A nanobody against a ricin B lectin domain protein

The starting design is a 120-residue nanobody (VHH) for which modelling finds no reliable way of sitting on its target, a ricin B lectin domain-containing protein from Agaricomycetes. All structures and binding outcomes here are computational predictions, and none comes from an assay.

Target sequence: MPIATGLYIIKNVKQTNIAALADPNDGSPLAANARSYGDDEKWNVSLLGNGKYTIRNLQQASFANAGNRASAGATVEGRAQQQQWEIQETRVKGQYTIATTDSRIYWGLADDQPGTPIELSTSATDTRNWWSFERA

Starting design: QVQLQESGGGLVQAGGSLRLSCAASGSISRIYMMDWDRQAPGKQRELVATILSSGRTKYADSVKGRFTISRDNAKNTVYLQMNSLKPEDTAVYYCNALIEAIGEPAYDYWGQGTQVTVSS

Predicted starting complex, target first:
């Protein structure tokens, strides 16, 4: 089922931490923390007419963006410039990958430590690269 | 039913100014942010300016120093003051807002758009 446009908390399946953006400046990294219920962990996820998504932090108004021609290991950052993402349900209902549209490299979270950056990773089947979307 | 309505578009000579308005109406609980986007023929829609509920503003590089977003919270209305207009500013300008209607989760709402044409 495609994710409908709305306001969400984005939770890592493996690590359970929540995607957040603490800094409004272009190039600031997305990172994951334990849930704090702050607006910095709430995301406007918008389904576009071409089936892709934008993902925008509620507190900072920045878009999640990995830049042009992103490669594995690149950090997902907040920027004023939007980037489109593919959000696809995995083989497990309610769990999704979030990928670059051209190279299919996935948002991933390496561990459960507070502040671990969200970085692009190549595995579509690693649950560290899987996310759930909870209505905020 | 929440609706957004833009106004203030039109034809203007290069170097001139226009002020766009976007009024939000309906059963509104909370407005998180309001944007101006634009789309020129044959181009992708781009974000031009944002104002958050806190009053913080952000601008596309292409309009910084020329465009100013502001709002009137009593009227649920946002404005885009566009100065020093250039032919490349020609586009349909859309109002977009993240709004929580009473009894509903937050959603994006879009206006119908207003045409701005800048002649050389």
């Amino acid at each position: 089922m495609p994710i409908a446009t709305g306001l969400y908390i984005i939770k890592n399946v493996k690590q359970t931490n929540i995607a957040a953006l603490a800094d409004p400046n272009d190039g600031s990294p997305l990172a994951a923390n334990a849930r704090s219920y702050g607006d910095d962990e709430k995301w406007n996820v918008s389904l576009l007419g071409n089936g892709k998504y934008t993902i925008r932090n509620l507190q900072q108004a920045s878009f999640a963006n990995a830049g042009n021609r992103a490669s594995a290991g690149a950090t997902v950052e907040g920027r004023a410039q939007q980037q489109q993402w593919e959000i696809q349900e995995t083989r497990v209902k309610g769990q999704y990958t979030i990928a670059t549209t051209d190279s299919r490299i996935y948002w991933g979270l390496a561990d459960d430590q507070p502040g671990t950056p969200i970085e692009l990773s190549t595995s579509a089947t690693d649950t560290r690269n899987w996310w759930s979307f909870e209505r905020a | 039913q929440v609706q957004l309505q833009e106004s203030g578009g039109g034809l203007v000579q290069a170097g001139g100014s226009l002020r766009l308005s976007c009024a939000a109406s309906g059963s509104i609980s909370r407005i998180y942010m309001m944007d101006w986007d634009r789309q020129a023929p044959g181009k992708q829609r781009e974000l031009v300016a944002t104002i958050l509920s806190s009053g913080r503003t952000k601008y596309a590089d292409s309009v910084k120093g020329r465009f100013t977003i502001s709002r009137d919270n009593a009227k649920n209305t946002v404005y885009l003051q566009m100065n020093s207009l250039k032919p490349e500013d020609t586009a349909v300008y859309y109002c977009n807002a993240l709004i929580e209607a009473i009894g509903e989760p937050a959603y994006d709402y879009w206006g119908q758009g207003t045409q701005v044409t800048v002649s050389s």

Residues are numbered sequentially along each chain, not by an antibody scheme. Each candidate is made from the current lead, the best design so far, and is judged against it.

Candidate 1. With arginine in place of Lys58, in CDR2, the predicted affinity improves greatly. The lysine has no contacts to compare, since the starting placement is uncertain. The arginine forms a salt bridge with the target's Asp26 and hydrogen bonds to the target's Ser62 and Gln60 backbone. Both side chains are positive, but arginine's broad guanidinium group can serve several acceptors at once, which may be what settles the binder here. This candidate becomes the current lead.

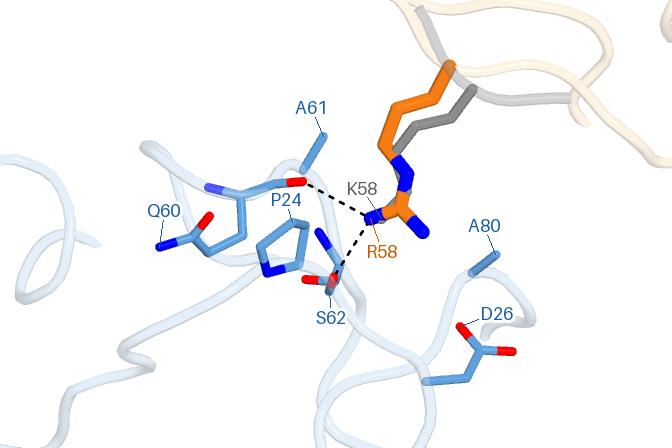
Arginine in place of binder Lys58 near target Asp26, Gln60 and Ser62, with the old side chain in gray, the new one in orange and target residues in blue. In every panel, a dashed line is a polar contact in that particular model; the description keeps to bonds found in a majority of the models.

Candidate 2. Given lysine in place of the binder's Arg56, also in CDR2, the variant is expected to fall far short of the current lead in binding. The arginine has no consistent partner on the target at this stage, whereas the lysine hydrogen bonds to the target's Gln60. Further off, the binder's Asp108 loses contact with the target's Thr5. The local contacts do not account for so large a drop. Arginine stays.

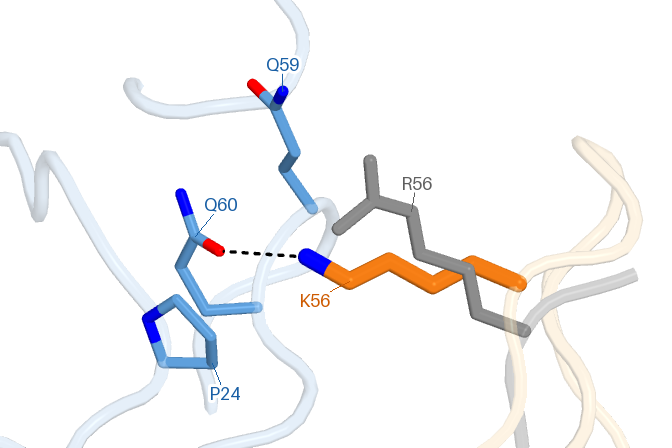
Lysine in place of binder Arg56, with target Pro24, Gln59 and Gln60.

Candidate 3. The predicted effect of serine in place of Tyr107, in CDR3, is an improvement in binding. The tyrosine rests against the target's Thr5, in a loop near the start of the chain, and the serine only grazes it. Less contact does not by itself explain a gain, though a small side chain may let CDR3 settle more easily. Ser107 joins Arg58 in the current lead.

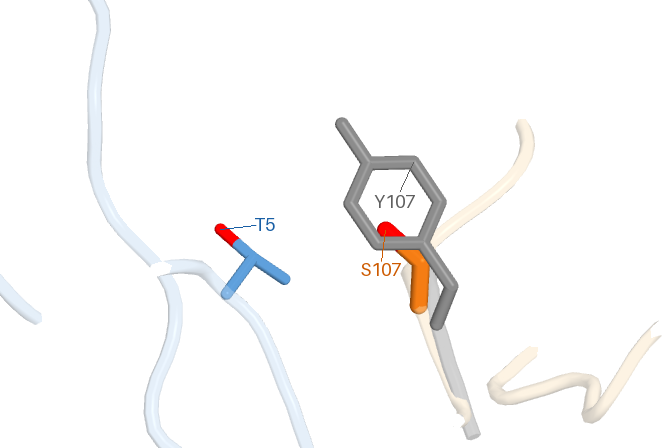
Serine in place of binder Tyr107, beside target Thr5.

Candidate 4. For the variant with tryptophan in place of Met33, in CDR1, the computed affinity declines sharply. The methionine lies against the target's Arg56, and the tryptophan extends that contact to the target's Asn44, Leu58 and Ala61. The binder's Arg58 regains a salt bridge to Asp26 that the current lead lacks. However, binder Tyr32 leaves target Leu7, and binder Asp108 loses target Thr5 and Asn44. The bulky indole seems to gain its contacts by displacing other parts of the binder, and it is not kept.

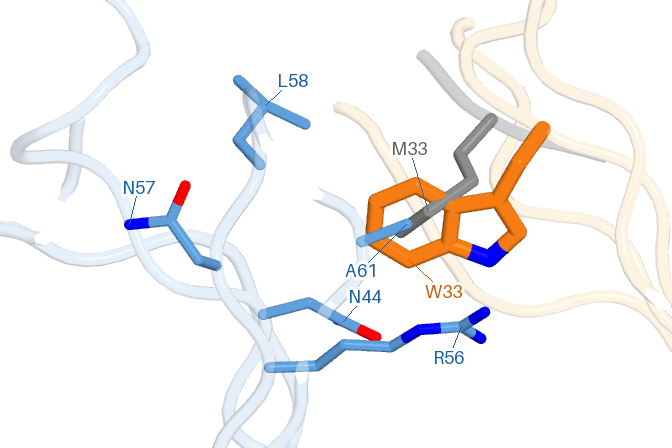
Tryptophan in place of binder Met33, among target Asn44, Arg56, Leu58 and Ala61.

Candidate 5. Given serine in place of Asp35 in CDR1 and alanine in place of Pro105 in CDR3, the variant is expected to bind far less well than the current lead. The aspartate forms a salt bridge with the target's Arg56, which the short, neutral serine hardly reaches. The alanine, like the proline, lies against the target's Arg135. Binder Met33 and Thr50 add contacts, but the binder's Arg56 loses the hydrogen bond it now makes to target Gln60. The missing charge pair is a plausible cause, although the two replacements cannot be separated. Neither is kept.

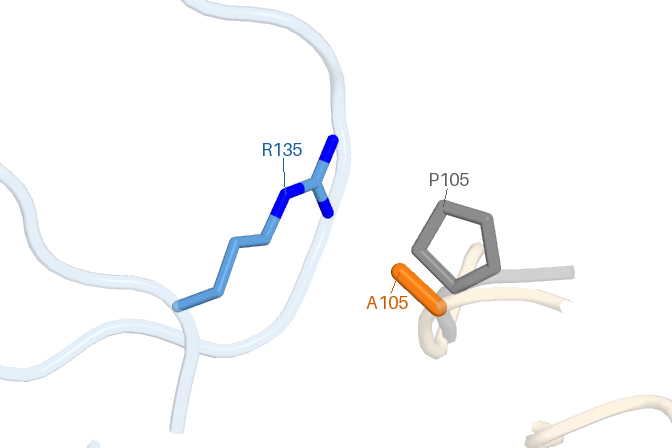
Alanine in place of binder Pro105, beside target Arg135.

Candidate 6. The modelled effect of phenylalanine in place of Tyr32 in CDR1, together with serine in place of Leu52 in CDR2, is a reduction in binding. Either ring at position 32 sits against the target's Leu7 and Leu58. The leucine at 52 covers the target's Ala61, while the serine gives that up and only brushes the target's Leu58 and Gln59. Binder Met33 and Arg58 move into contact with Ala61, apparently without making up the loss. The contacts point toward the serine, but this pair alone cannot establish that. The current lead is unchanged.

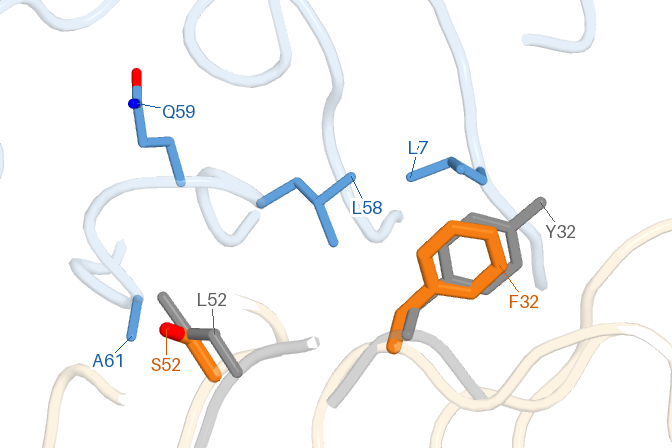
Phenylalanine in place of binder Tyr32 and serine in place of Leu52, with target Leu7, Leu58, Gln59 and Ala61.

Candidate 7. With threonine in place of Met33 and lysine in place of the binder's Arg56, the predicted affinity declines steeply. The shorter threonine keeps little of methionine's contact with the target's Arg56. In the current lead, the binder's Arg56 lies against target Pro24 and hydrogen bonds to target Gln60 and the Gln59 backbone, whereas the lysine finds no lasting partner. Together with candidate 2, this suggests that positive charge alone is not enough at binder position 56. The threonine's share of the loss is unknown, and both replacements are dropped.

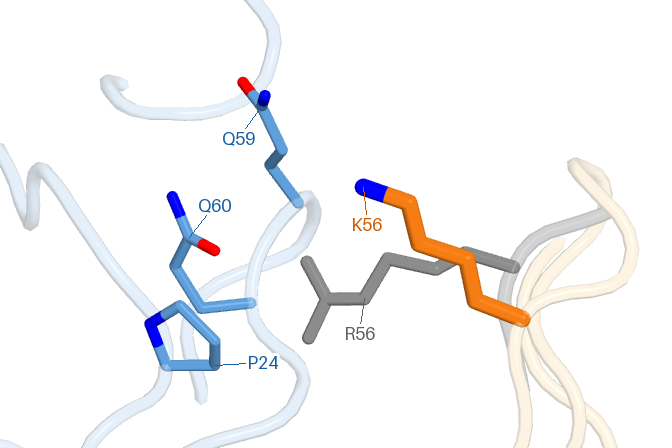
Lysine in place of binder Arg56, near target Pro24, Gln59 and Gln60.

Candidate 8. Given valine in place of Ala106, in CDR3, the variant is expected to roughly equal the current lead in binding. The alanine skims the target's Thr5, Gly6, Leu7 and Arg135, and the valine makes firmer contact with Leu7. There appears to be room for the extra methyl groups but little to gain from them, so alanine remains.

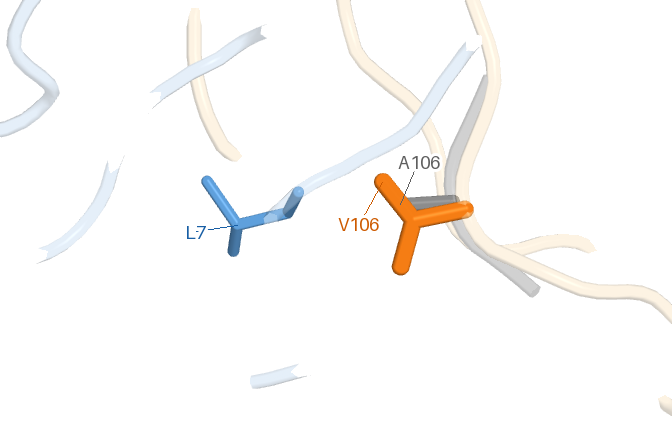
Valine in place of binder Ala106, beside target Leu7.

Candidate 9. The computed effect of isoleucine in place of Tyr32 is a large reduction in binding. The tyrosine ring spans the target's Leu7 and Leu58, and the isoleucine scarcely meets either. Binder Met33 picks up target Leu58 and binder Arg58 picks up target Ala61, but binder Asp108 loses its hydrogen bond to target Asn44. A greasy side chain seems insufficient here without the reach and flat face of a ring. Tyrosine is retained.

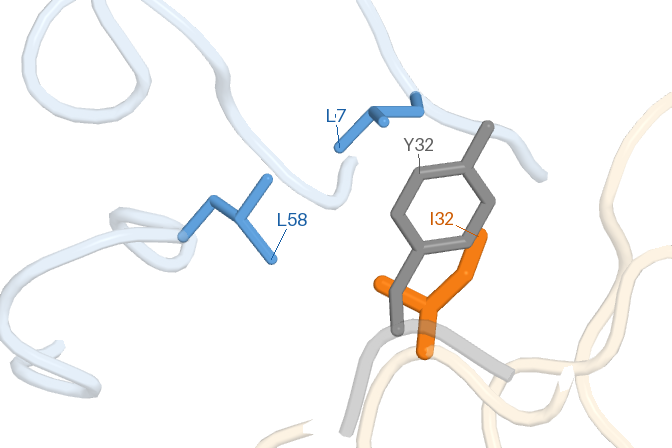
Isoleucine in place of binder Tyr32, with target Leu7 and Leu58.

Candidate 10. For the variant with isoleucine in place of Ala106, the modelled affinity falls a long way. Like valine, the isoleucine turns alanine's light touch into firm contact with the target's Leu7, but this time the neighbouring Pro105 comes away from the target's Arg135. One carbon more than valine may be enough to push this part of CDR3 out of position. The replacement is discarded.

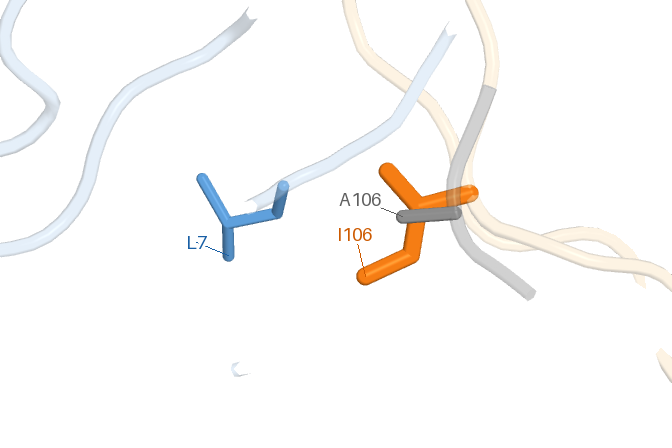
Isoleucine in place of binder Ala106, beside target Leu7.

Candidate 11. Given valine in place of Thr50 in CDR2 and isoleucine in place of Pro105, the variant is expected to fall well short of the current lead in binding. Threonine's hydroxyl hydrogen bonds to the target's Arg56. Valine, similar in shape but with no hydroxyl, contacts the target's Ala61 instead. The isoleucine keeps only a trace of proline's contact with the target's Arg135, and binder Asp108 leaves target Thr5. The binder's Arg58 gains the Asp26 salt bridge and contact with target Ala80, so that bridge is evidently no guarantee of a better prediction. Either replacement could be responsible, and neither is carried forward.

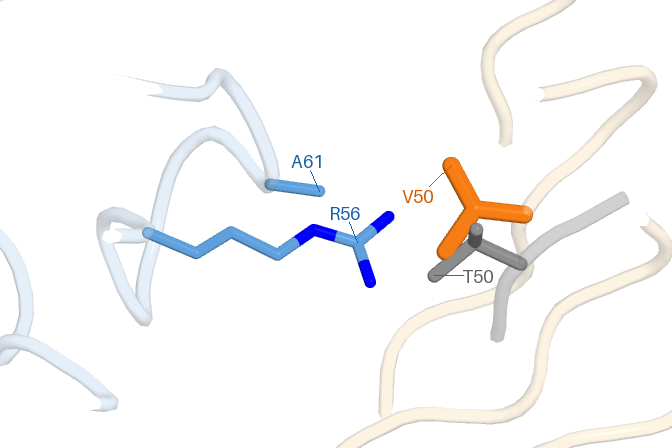
Valine in place of binder Thr50, with target Arg56 and Ala61.

Candidate 12. The predicted effect on binding of phenylalanine in place of Tyr32, now on its own, is about neutral. The ring still lies across the target's Leu7 and Leu58, so the hydroxyl appears dispensable. Since candidate 6 comes from the same lead, its decline can now be traced to serine at 52, at least in that pairing. The current lead keeps tyrosine.

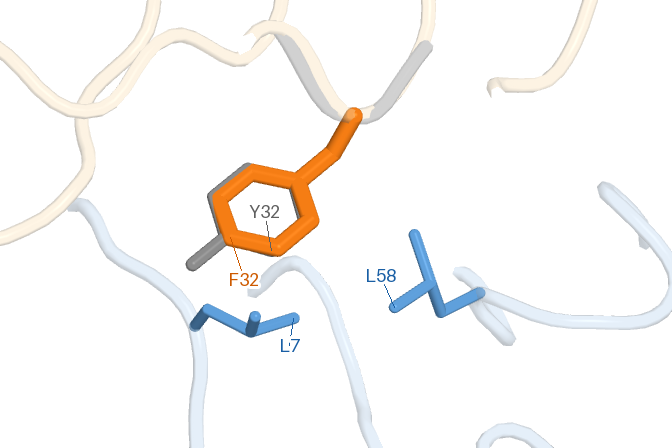
Phenylalanine in place of binder Tyr32, with target Leu7 and Leu58.

Candidate 13. With glutamine in place of Pro105 and leucine in place of Asp108, both in CDR3, the computed affinity declines greatly. The glutamine preserves the contact with the target's Arg135 and adds a hydrogen bond to it. The aspartate sits against the target's Thr5 and hydrogen bonds to the target's Asn44 and Ser46, while the leucine cannot form those bonds and is only loosely in touch with these residues. A new salt bridge from binder Arg30 to target Asp39 does not rescue the design. Leucine looks ill suited to this polar patch, but losing proline's rigidity could also matter. Both replacements are set aside.

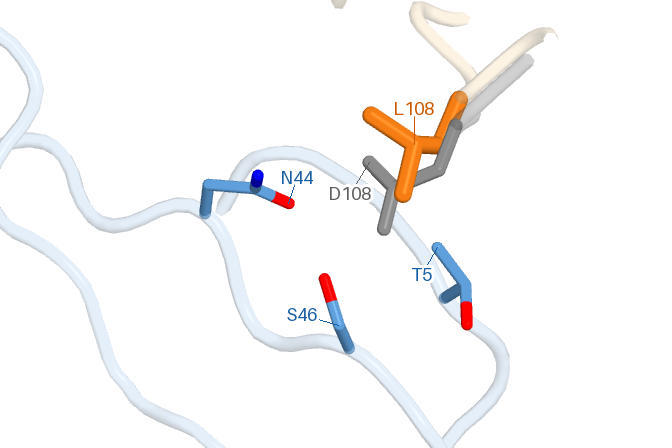
Leucine in place of binder Asp108, with target Thr5, Asn44 and Ser46.

Candidate 14. Given phenylalanine in place of Met33 and asparagine in place of Leu52, the variant is expected to surpass the current lead in binding. The phenylalanine keeps methionine's contact with the target's Arg56 and also reaches the target's Asn44, Leu58 and Ala61. The asparagine trades leucine's contact with Ala61 for hydrogen bonds to the backbone of the target's Leu58 and Gln59, a loop that serine only brushes. The binder's Arg58 swaps its hydrogen bond to target Ser62 for one to the Ala61 backbone and nestles against both residues. Binder Asp108 gives up its bonds to target Asn44 and Ser46, which suggests they are not essential. The two replacements may complement each other, with the ring covering the surface that leucine vacates, but the credit belongs to the pair. Both enter the current lead.

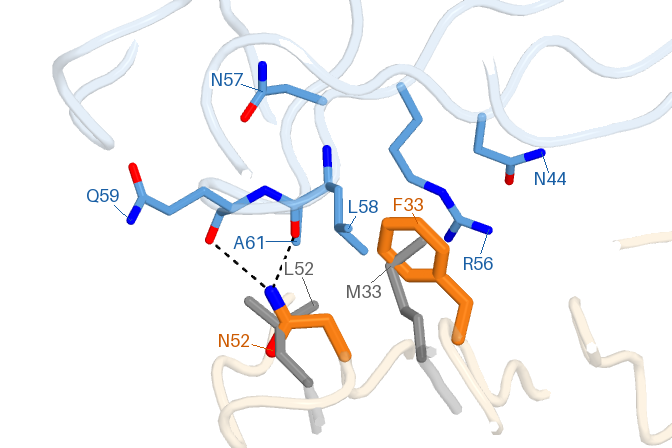
Phenylalanine in place of binder Met33 and asparagine in place of Leu52, with target Asn44, Arg56, Leu58, Gln59 and Ala61.

Candidate 15. The modelled effect of tryptophan in place of Phe33 is a large reduction in binding. The tryptophan holds on to the target's Arg56 and Ala61 but loses the target's Asn44 and Leu58. Binder Tyr32 parts from target Leu7, the framework's Leu47 from target Phe63, and binder Asn52 from the target's Leu58 backbone. Polar contacts regained by binder Arg58 and Asp108 do not compensate. As in candidate 4, the indole seems too large to fit without disturbing its neighbours, and phenylalanine stays.

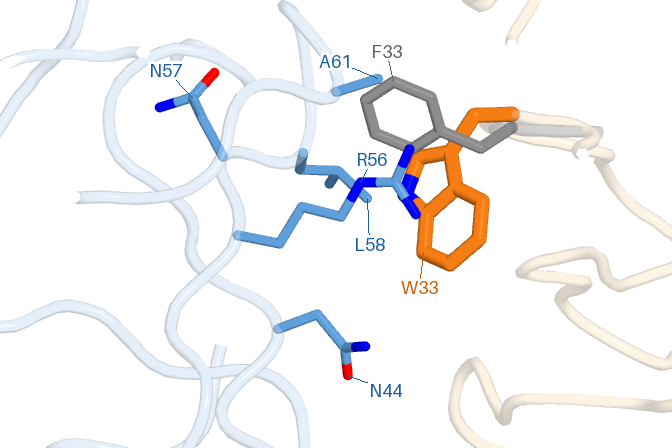
Tryptophan in place of binder Phe33, with the old binder laid onto the new pose and target Asn44, Arg56, Leu58 and Ala61 drawn.

Candidate 16. For the variant with phenylalanine in place of Tyr32, now next to Phe33, the predicted affinity holds about steady. Contact with the target's Leu7 and Leu58 is preserved, again suggesting that the ring matters more than its hydroxyl. The current lead is unchanged.

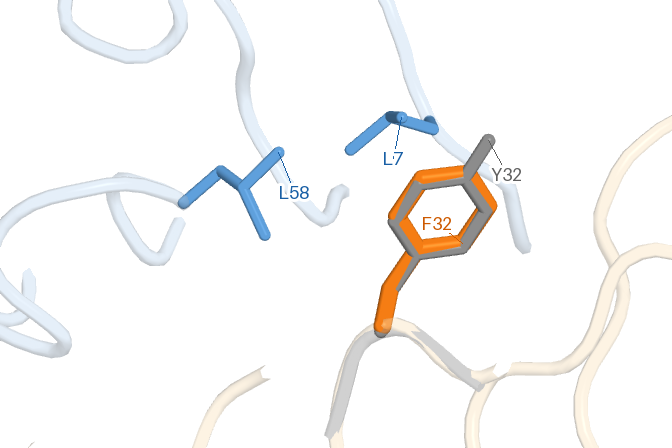
Phenylalanine in place of binder Tyr32, beside target Leu7 and Leu58.

The best design overall is candidate 14, which differs from the start by Phe33, Asn52, Arg58 and Ser107. It is predicted to bind far better than the starting design, and its interface is modelled with confidence.

Final design: QVQLQESGGGLVQAGGSLRLSCAASGSISRIYFMDWDRQAPGKQRELVATINSSGRTRYADSVKGRFTISRDNAKNTVYLQMNSLKPEDTAVYYCNALIEAIGEPASDYWGQGTQVTVSS

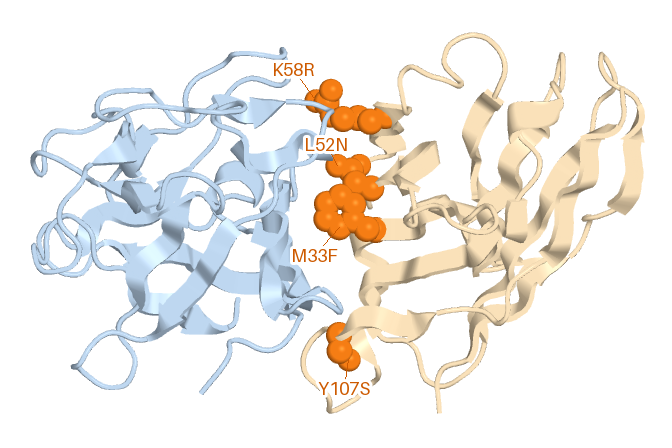
The whole final complex, with the target in pale blue, the binder in pale orange and the side chains that differ from the start as orange spheres.

For this target, the predictions favor aromatic rings of moderate size in CDR1. Binder position 32 takes tyrosine or phenylalanine against the target's Leu7 and Leu58. Position 33 does best as phenylalanine, tested together with asparagine at 52, which hydrogen bonds to the neighbouring target backbone. The target's Arg56, on a strand beside this ring, is met by the binder's acidic Asp35 and the hydroxyl of Thr50, although each is replaced only as part of a pair.

In CDR2, the predictions favor arginine over lysine at both 56 and 58, where the side chains hydrogen bond to the target backbone around Pro24 and from Gln59 to Ala61. The Asp26 salt bridge is absent from the final design. In CDR3, they favor serine over tyrosine at 107 and nothing larger than valine at 106, where the final alanine's backbone hydrogen bonds to the target's Arg135. Binder Pro105 against target Arg135 and binder Asp108 against target Thr5 are best retained, again on the evidence of paired replacements. Two untested binder leucines complete the interface, Leu47 on target Phe63 and Leu98 on target Gly6, Leu7 and Asn44. The replacements the predictions argue against most clearly are tryptophan at 33, isoleucine at 32 or 106 and lysine at 56, with a milder penalty for serine at 52.